The target is the NusA-like transcription termination signal-binding factor from Archaea.

Target sequence: MAKTIDMQFMRYINLFEKISRVSTTNCFIYNNTIFFAVPKLLVSQAIGPGASNVKRMSETLRKKIKVIIMPNDEKGMKKFVEEIVDPIQINTLELKDGVVFISADRQAKAMLIGRNRVREQELIDILSKTFKIRDLKIG

Starting minibinder sequence: MPELFESLADLFDWLLNNPNISPRFRRFLEREKAEYKRIYKRAERRGGKATPRELRILKEIAKRVPERVRSAQ

Backbone model:
Amino acid sequence: MAKTIDMQFMRYINLFEKISRVSTTNCFIYNNTIFFAVPKLLVSQAIGPGASNVKRMSETLRKKIKVIIMPNDEKGMKKFVEEIVDPIQINTLELKDGVVFISADRQAKAMLIGRNRVREQELIDILSKTFKIRDLKIG
Amino acid sequence: MPELFESLADLFDWLLNNPNISPRFRRFLEREKAEYKRIYKRAERRGGKATPRELRILKEIAKRVPERVRSAQ
């Protein structure tokens, strides 16, 4: 199971590099969308003219594809989360003692948690991998 | 300091940490990074302000480096 998931992500990463000519190992899924994180200055190239690279990948993988900015540190964490959960809006994001605290309006909070807490768990997994946090709390 | 300084630092770190880049591409990156560092140090001495000429040079670096990535084999 874990090895099968790792092989799937390796396939996504290899296709991304082949199509966009941008190398990244930062690939994850949120809400049935495949995300690739790259440096800000490479985002336009990765997307391609007229979004051609993203469109080609989406057609090949039969999934929605997004390219976002790889955060360098904690300062980039709020924007990183905003791009992942877009169009859901968050009010604040703070990191304290390895725990991320997100503040959001009532409806946004429900969407961030998602049915059976699936969206919340996806976000925890992404942030744990990217920033090595312990937990996420949505208030 | 202009956000472009941070964006270029991230770009150089990302690209130069890739062990698979060709020696020719590495030499190109090191030359561009050296120019970036000279401008960074001058701006740092001015309290984090770059001149209009320096910003223009940084923007050209920000254009050339991704373009070279796209055209690399």
């Amino acid at each position: 199971m874990a090895k099968t998931i790792d092989m799937q992500f390796m396939r996504y990463i290899n296709l991304f590099e082949k199509i966009s000519r941008v190398s990244t190992t930062n690939c994850f899924i949120y809400n049935n969308t495949i995300f690739f994180a790259v440096p800000k200055l490479l985002v336009s190239q990765a997307i391609g003219p007229g979004a051609s690279n993203v469109k080609r990948m989406s057609e090949t993988l039969r999934k929605k594809i997004k390219v976002i900015i790889m955060p360098n540190d904690e300062k980039g964490m709020k924007k990183f989360v905003e791009e992942i959960v877009d169009p859901i809006q968050i009010n604040t994001l703070e990191l304290k003692d390895g725990v991320v605290f997100i503040s959001a309006d009532r409806q946004a909070k429900a969407m961030l948690i998602g049915r059976n807490r699936v969206r919340e768990q996806e976000l925890i997994d992404i942030l744990s991998k990217t920033f090595k946090i312990r937990d996420l709390k949505i208030g | 300091m202009p956000e472009l300084f941070e964006s270029l630092a991230d770009l150089f770190d990302w690209l130069l940490n890739n062990p698979n880049i060709s020696p020719r591409f590495r030499r190109f990156l090191e030359r561009e990074k050296a120019e970036y560092k000279r401008i960074y140090k001058r701006a740092e001495r001015r309290g984090g302000k770059a001149t209009p000429r320096e910003l223009r040079i940084l923007k050209e670096i920000a254009k050339r480096v991704p373009e070279r990535v796209r055209s690399a084999q």

Every structure and outcome here is a computed prediction, and none has been checked by experiment.

How does the Ala9Lys design stack up against the starting binder on predicted binding? Roughly level. Position 9 lies in the binder's first helix, and neither alanine nor lysine makes a steady contact with the target from there. The added charge apparently finds no partner, and the starting design remains the current lead.

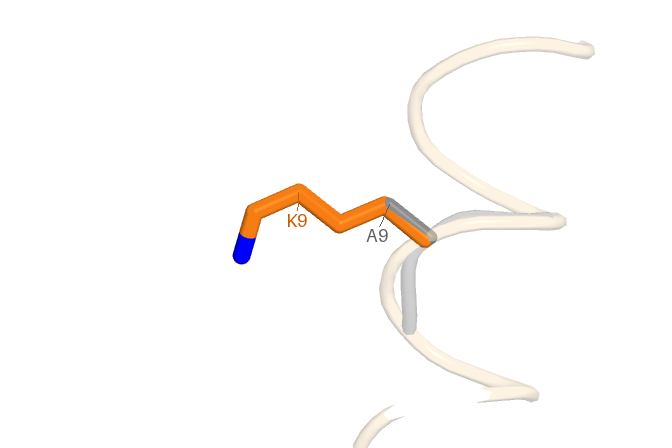
Ala9Lys, with no target residue near enough to draw; close-ups show the old side chain in gray, the new in orange and target residues in blue. Each close-up shows one of several predicted models, with close polar atoms joined by dashes; only those that persist from model to model count as bonds in the text.

What's the verdict on Leu11Tyr? Strongly unfavourable, with much weaker predicted binding. Leu11, in the first helix, rests against the target's Leu41 and Leu42, whereas the tyrosine design has no reliably modelled placement on the target. A broad, rigid ring may be too much for this hydrophobic spot. Leucine stays.

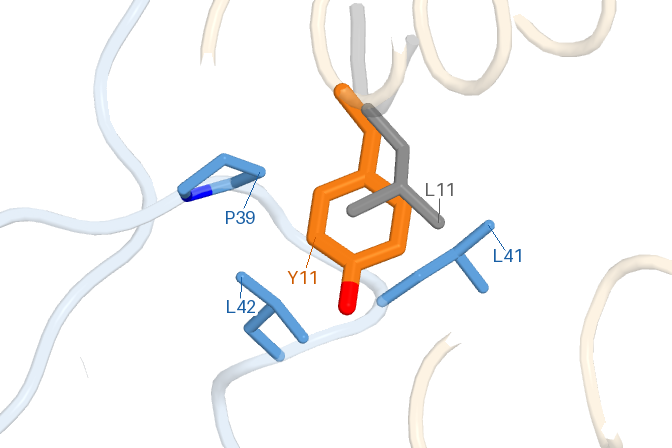
Leu11Tyr laid onto the earlier design's pose, with target Pro39, Leu41 and Leu42.

Does predicted binding survive Leu11Met intact? Yes, and it improves. Methionine touches the same target residues, Leu41 and Leu42, but the interface shifts around it. The binder's Leu15 now meets Leu42, its Asn18 hydrogen-bonds to target Ser23 and its Val69 reaches target Arg21, while its Pro66 loses touch with Leu41. A flexible, unbranched hydrophobic chain may let the binder settle more snugly. This design becomes the current lead.

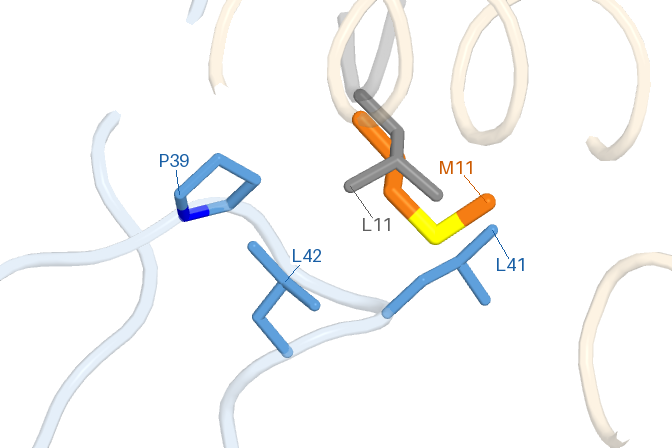
Leu11Met beside target Pro39, Leu41 and Leu42.

True or false: compared with the current lead, Met11Phe changes predicted binding very little. False; it deteriorates sharply. Methionine's fit against the target's Leu41 and Leu42 gives way to a complex that cannot be modelled with confidence. Phenylalanine lacks tyrosine's hydroxyl yet fares similarly, which points to the ring itself as the likely obstacle. Met11 is kept.

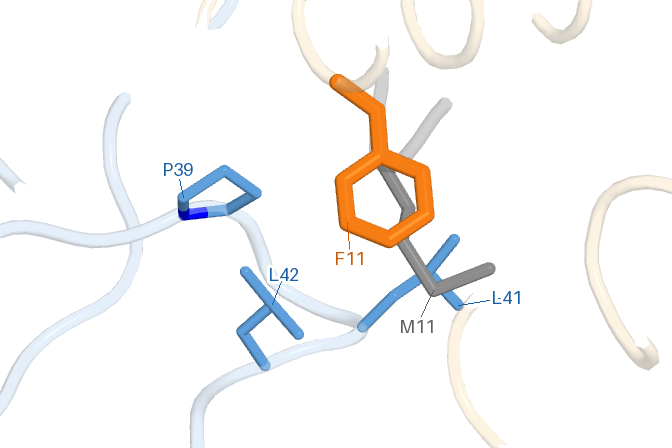
Met11Phe beside target Pro39, Leu41 and Leu42.

How does the Asp10Gln design compare with the current lead on predicted binding? It comes out ahead. Asp10, in the first helix, hydrogen-bonds to the target's Asn72. Glutamine keeps that bond, lies against target Pro39 and Asn72, and adds a hydrogen bond to the backbone of target Met70. Its extra length and an amide that can donate as well as accept hydrogen bonds seem to suit these loops. Gln10 joins Met11 in the current lead.

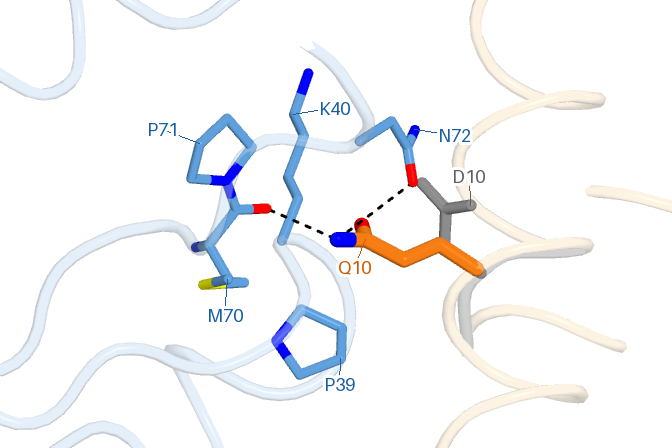
Asp10Gln among target Pro39, Lys40, Met70, Pro71 and Asn72.

What do the predictions make of Glu6Phe? It is very unfavourable, with far weaker binding. In the current lead, Glu6 of the first helix leans on the target's Asn72 and hydrogen-bonds to it, though it also sits near the like charge of target Asp73. Phenylalanine removes that charge, but no dependable bound arrangement emerges. A bulky nonpolar ring is probably a poor match for this polar patch, so Glu6 stays.

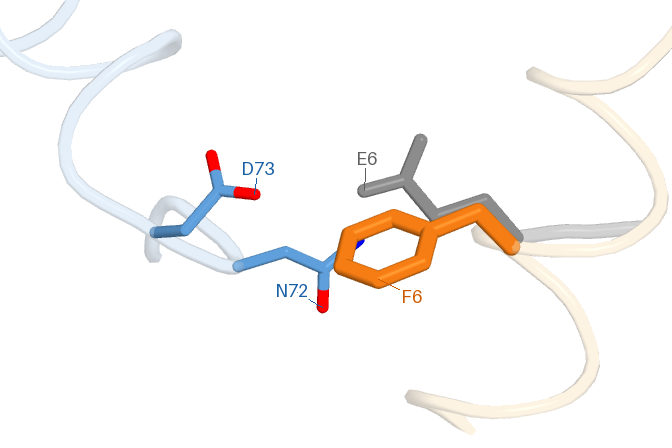
Glu6Phe laid onto the earlier design's pose, with target Asn72 and Asp73.

Does modelled binding come through Met11Leu intact? No, it weakens greatly. The restored leucine still touches the target's Leu41 and Leu42, but binder Leu15 parts from Leu42 and binder Val69 from target Arg21. Both contacts had arrived with methionine, suggesting that its benefit lies in how it seats the rest of the binder. A new hydrogen bond from Gln10 to the backbone of target Lys40 evidently does not compensate, and Met11 remains.

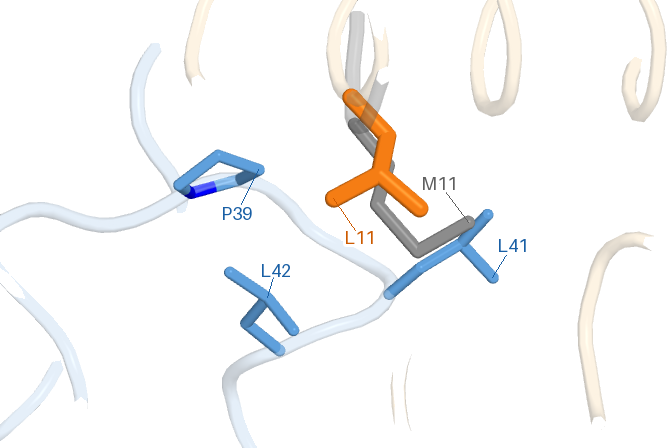
Met11Leu beside target Pro39, Leu41 and Leu42.

True or false: Gln10Glu leaves predicted binding close to that of the current lead. False; it falls a long way. Glutamate still hydrogen-bonds to the target's Asn72, but it loses the packing against Pro39 and Asn72 and the bond to the Met70 backbone. The two side chains are nearly the same size, so reach alone cannot explain glutamine's advantage. A carboxylate cannot donate a hydrogen bond, and its charge may be unwelcome here. Gln10 is retained.

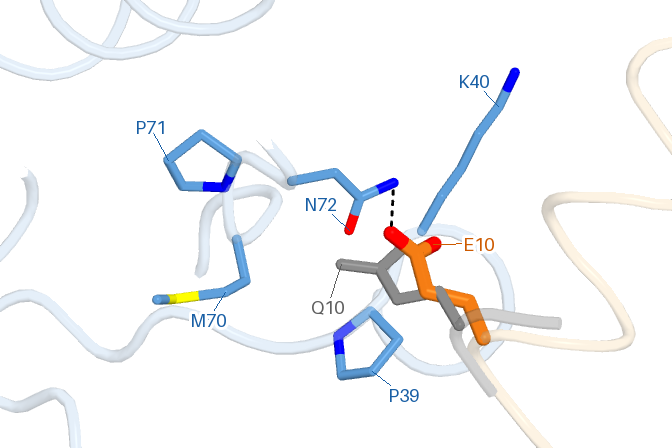
Gln10Glu among target Pro39, Lys40, Met70, Pro71 and Asn72.

Where does the Ser7Phe design stand against the current lead on predicted binding? Far behind it. The small Ser7, in the first helix, sits against the target's Leu41. A ring might seem a natural partner for leucine, but the model finds no convincing way to dock this design. There may simply be too little room, and the mutation is dropped.

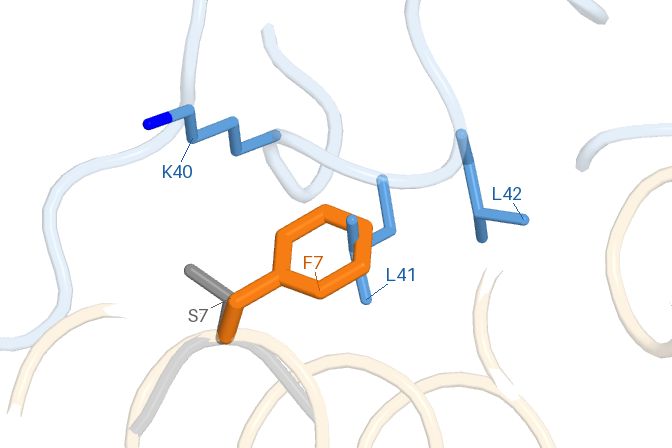
Ser7Phe laid onto the earlier design's pose, with target Lys40, Leu41 and Leu42.

What's the verdict on Ser7Asp? Favourable: predicted binding improves. Aspartate preserves serine's contact with the target's Leu41 and adds a salt bridge to the neighbouring Lys40. It is probably compact enough to fit while placing a negative charge within reach of the lysine. The current lead now carries Ser7Asp/Asp10Gln/Leu11Met.

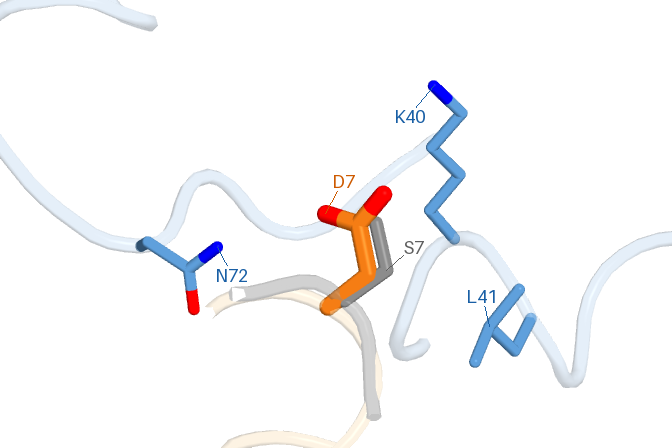
Ser7Asp beside target Lys40, Leu41 and Asn72.

With Asp7 in place, does predicted binding survive Met11Leu intact? No, it weakens. Leucine again holds on to the target's Leu41 and Leu42, and again binder Leu15 loses Leu42 while binder Val69 loses target Arg21. The setback is smaller than before, but the repeated pattern supports the idea that methionine helps through contacts beyond its own. Met11 stays.

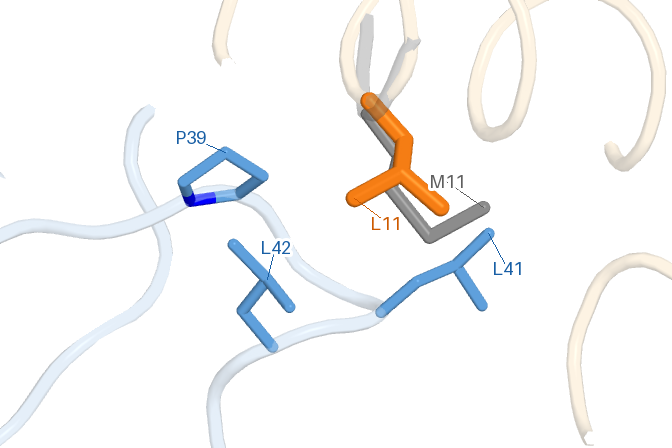
Met11Leu in the Asp7 design, beside target Pro39, Leu41 and Leu42.

True or false: compared with the current lead, Pro66Ile changes predicted binding very little. True. Pro66, in the binder's third helix, touches the target's Leu42. Isoleucine touches Leu41 instead, and the binder's Ala62 loses its own contact with Leu41. This looks like an even trade of hydrophobic contacts, and the current lead keeps its proline.

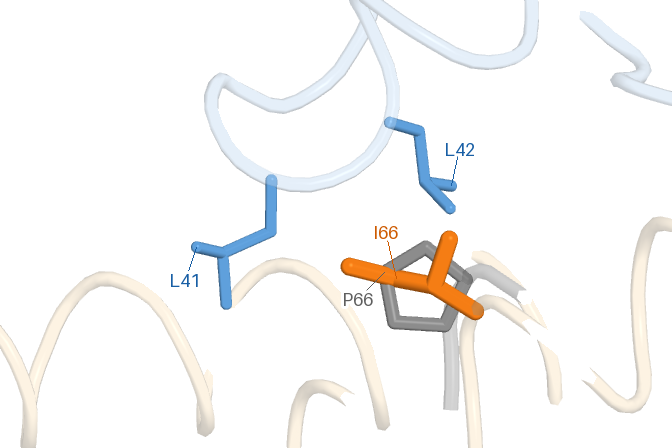
Pro66Ile beside target Leu41 and Leu42.

How does the Gln10Ser design stack up against the current lead on computed binding? Behind it. In the current lead, Gln10 lies against the target's Pro39 and Asn72 and hydrogen-bonds to the Met70 backbone. Serine gives these up for a hydrogen bond to Asn72, and binder Glu6 also gains packing and a hydrogen bond there. Serine is uncharged but presumably too short to do glutamine's job, so Gln10 is kept.

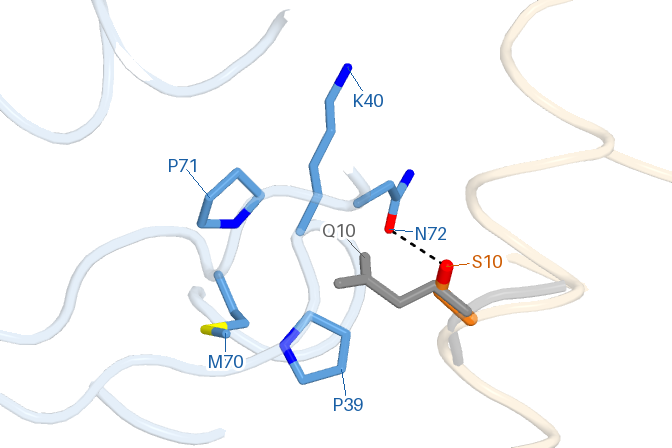
Gln10Ser among target Pro39, Lys40, Met70, Pro71 and Asn72.

What's the verdict on Arg46Lys? Neutral, with predicted binding about the same. Position 46 belongs to the binder's second helix, and neither residue has a lasting contact with the target. Swapping one positive side chain for another away from the interface would be expected to matter little. The current lead is unchanged.

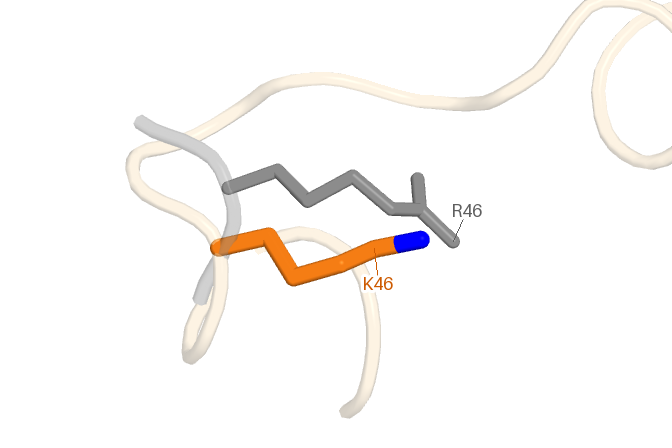
Arg46Lys, with no target residue near enough to draw.

Does predicted binding hold up under Trp14Met? No, it weakens. Trp14, in the first helix, spreads across the target's Thr24, Val38, Pro39 and Met70 and hydrogen-bonds to the backbone of Ser23. Methionine touches Ser23, Thr24 and Pro39, but loses Val38, Met70 and the hydrogen bond. Nearby, binder Asn18 comes up against Ser23, and Gln10 trades its packing on target Asn72 for packing on Met70 and a bond to the backbone of target Pro71. These adjustments apparently cannot replace the broad indole ring and its NH donor. Trp14 stays.

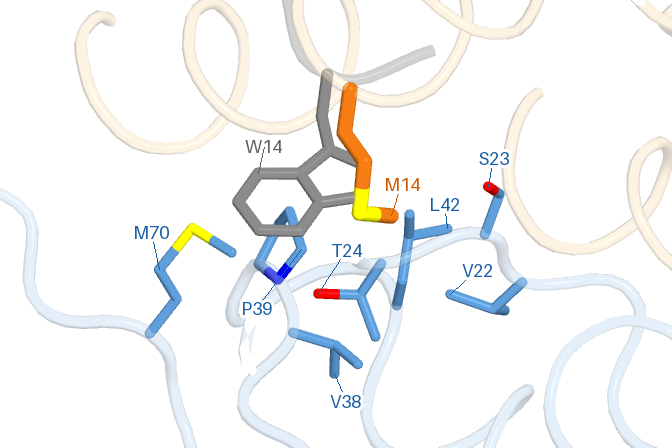
Trp14Met among target Val22, Ser23, Thr24, Val38, Pro39, Leu42 and Met70.

True or false: Leu15Lys makes little difference to predicted binding relative to the current lead. False; it deteriorates severely. Leucine and lysine at this first-helix position both touch the target's Leu42, so the contacts alone do not explain the drop. One possibility is the cost of holding a charged group against a hydrophobic surface. Leu15 is kept.

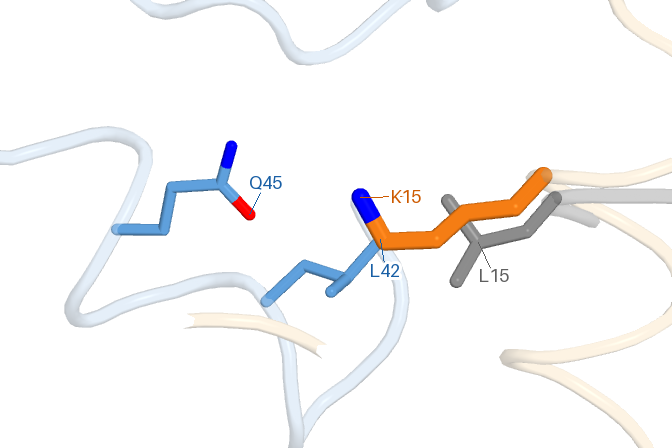
Leu15Lys beside target Leu42 and Gln45.

The best design overall is Ser7Asp/Asp10Gln/Leu11Met. It is predicted to bind far better than the starting binder, and its interface is modelled with confidence.

Final sequence: MPELFEDLAQMFDWLLNNPNISPRFRRFLEREKAEYKRIYKRAERRGGKATPRELRILKEIAKRVPERVRSAQ

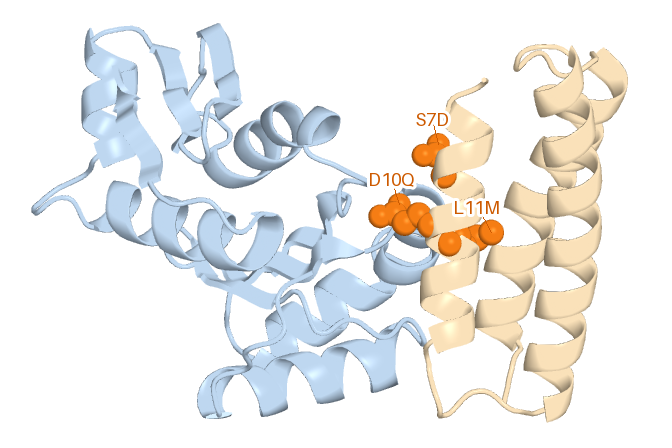
The whole final complex, with the target in pale blue, the binder in pale orange and the side chains that differ from the start as orange spheres.

The predictions favor a binder whose first helix covers the target's Leu41 and Leu42 with nonaromatic hydrophobic side chains. Leu8 meets Leu41, Leu15 meets Leu42, and position 11 meets both, with flexible methionine preferred to leucine. Position 14 is where a large ring suits: tryptophan spans target Thr24, Val38, Pro39 and Met70 and bonds to the Ser23 backbone. The third helix adds support, with Ala62 and Pro66 on the target's leucines and Val69 and Arg70 toward its Arg21 and Gln45.

Around that hydrophobic centre, the predictions favor closely matched polar groups: a short acid at position 7 to pair with target Lys40, and a long neutral amide at position 10 to lie along target Pro39 and Asn72 and reach the Met70 backbone. They argue against aromatic rings at binder positions 6, 7 and 11, acids or serine at 10, methionine in place of Trp14, and lysine at 15. The mutations tried at positions 9, 46 and 66 make little predicted difference.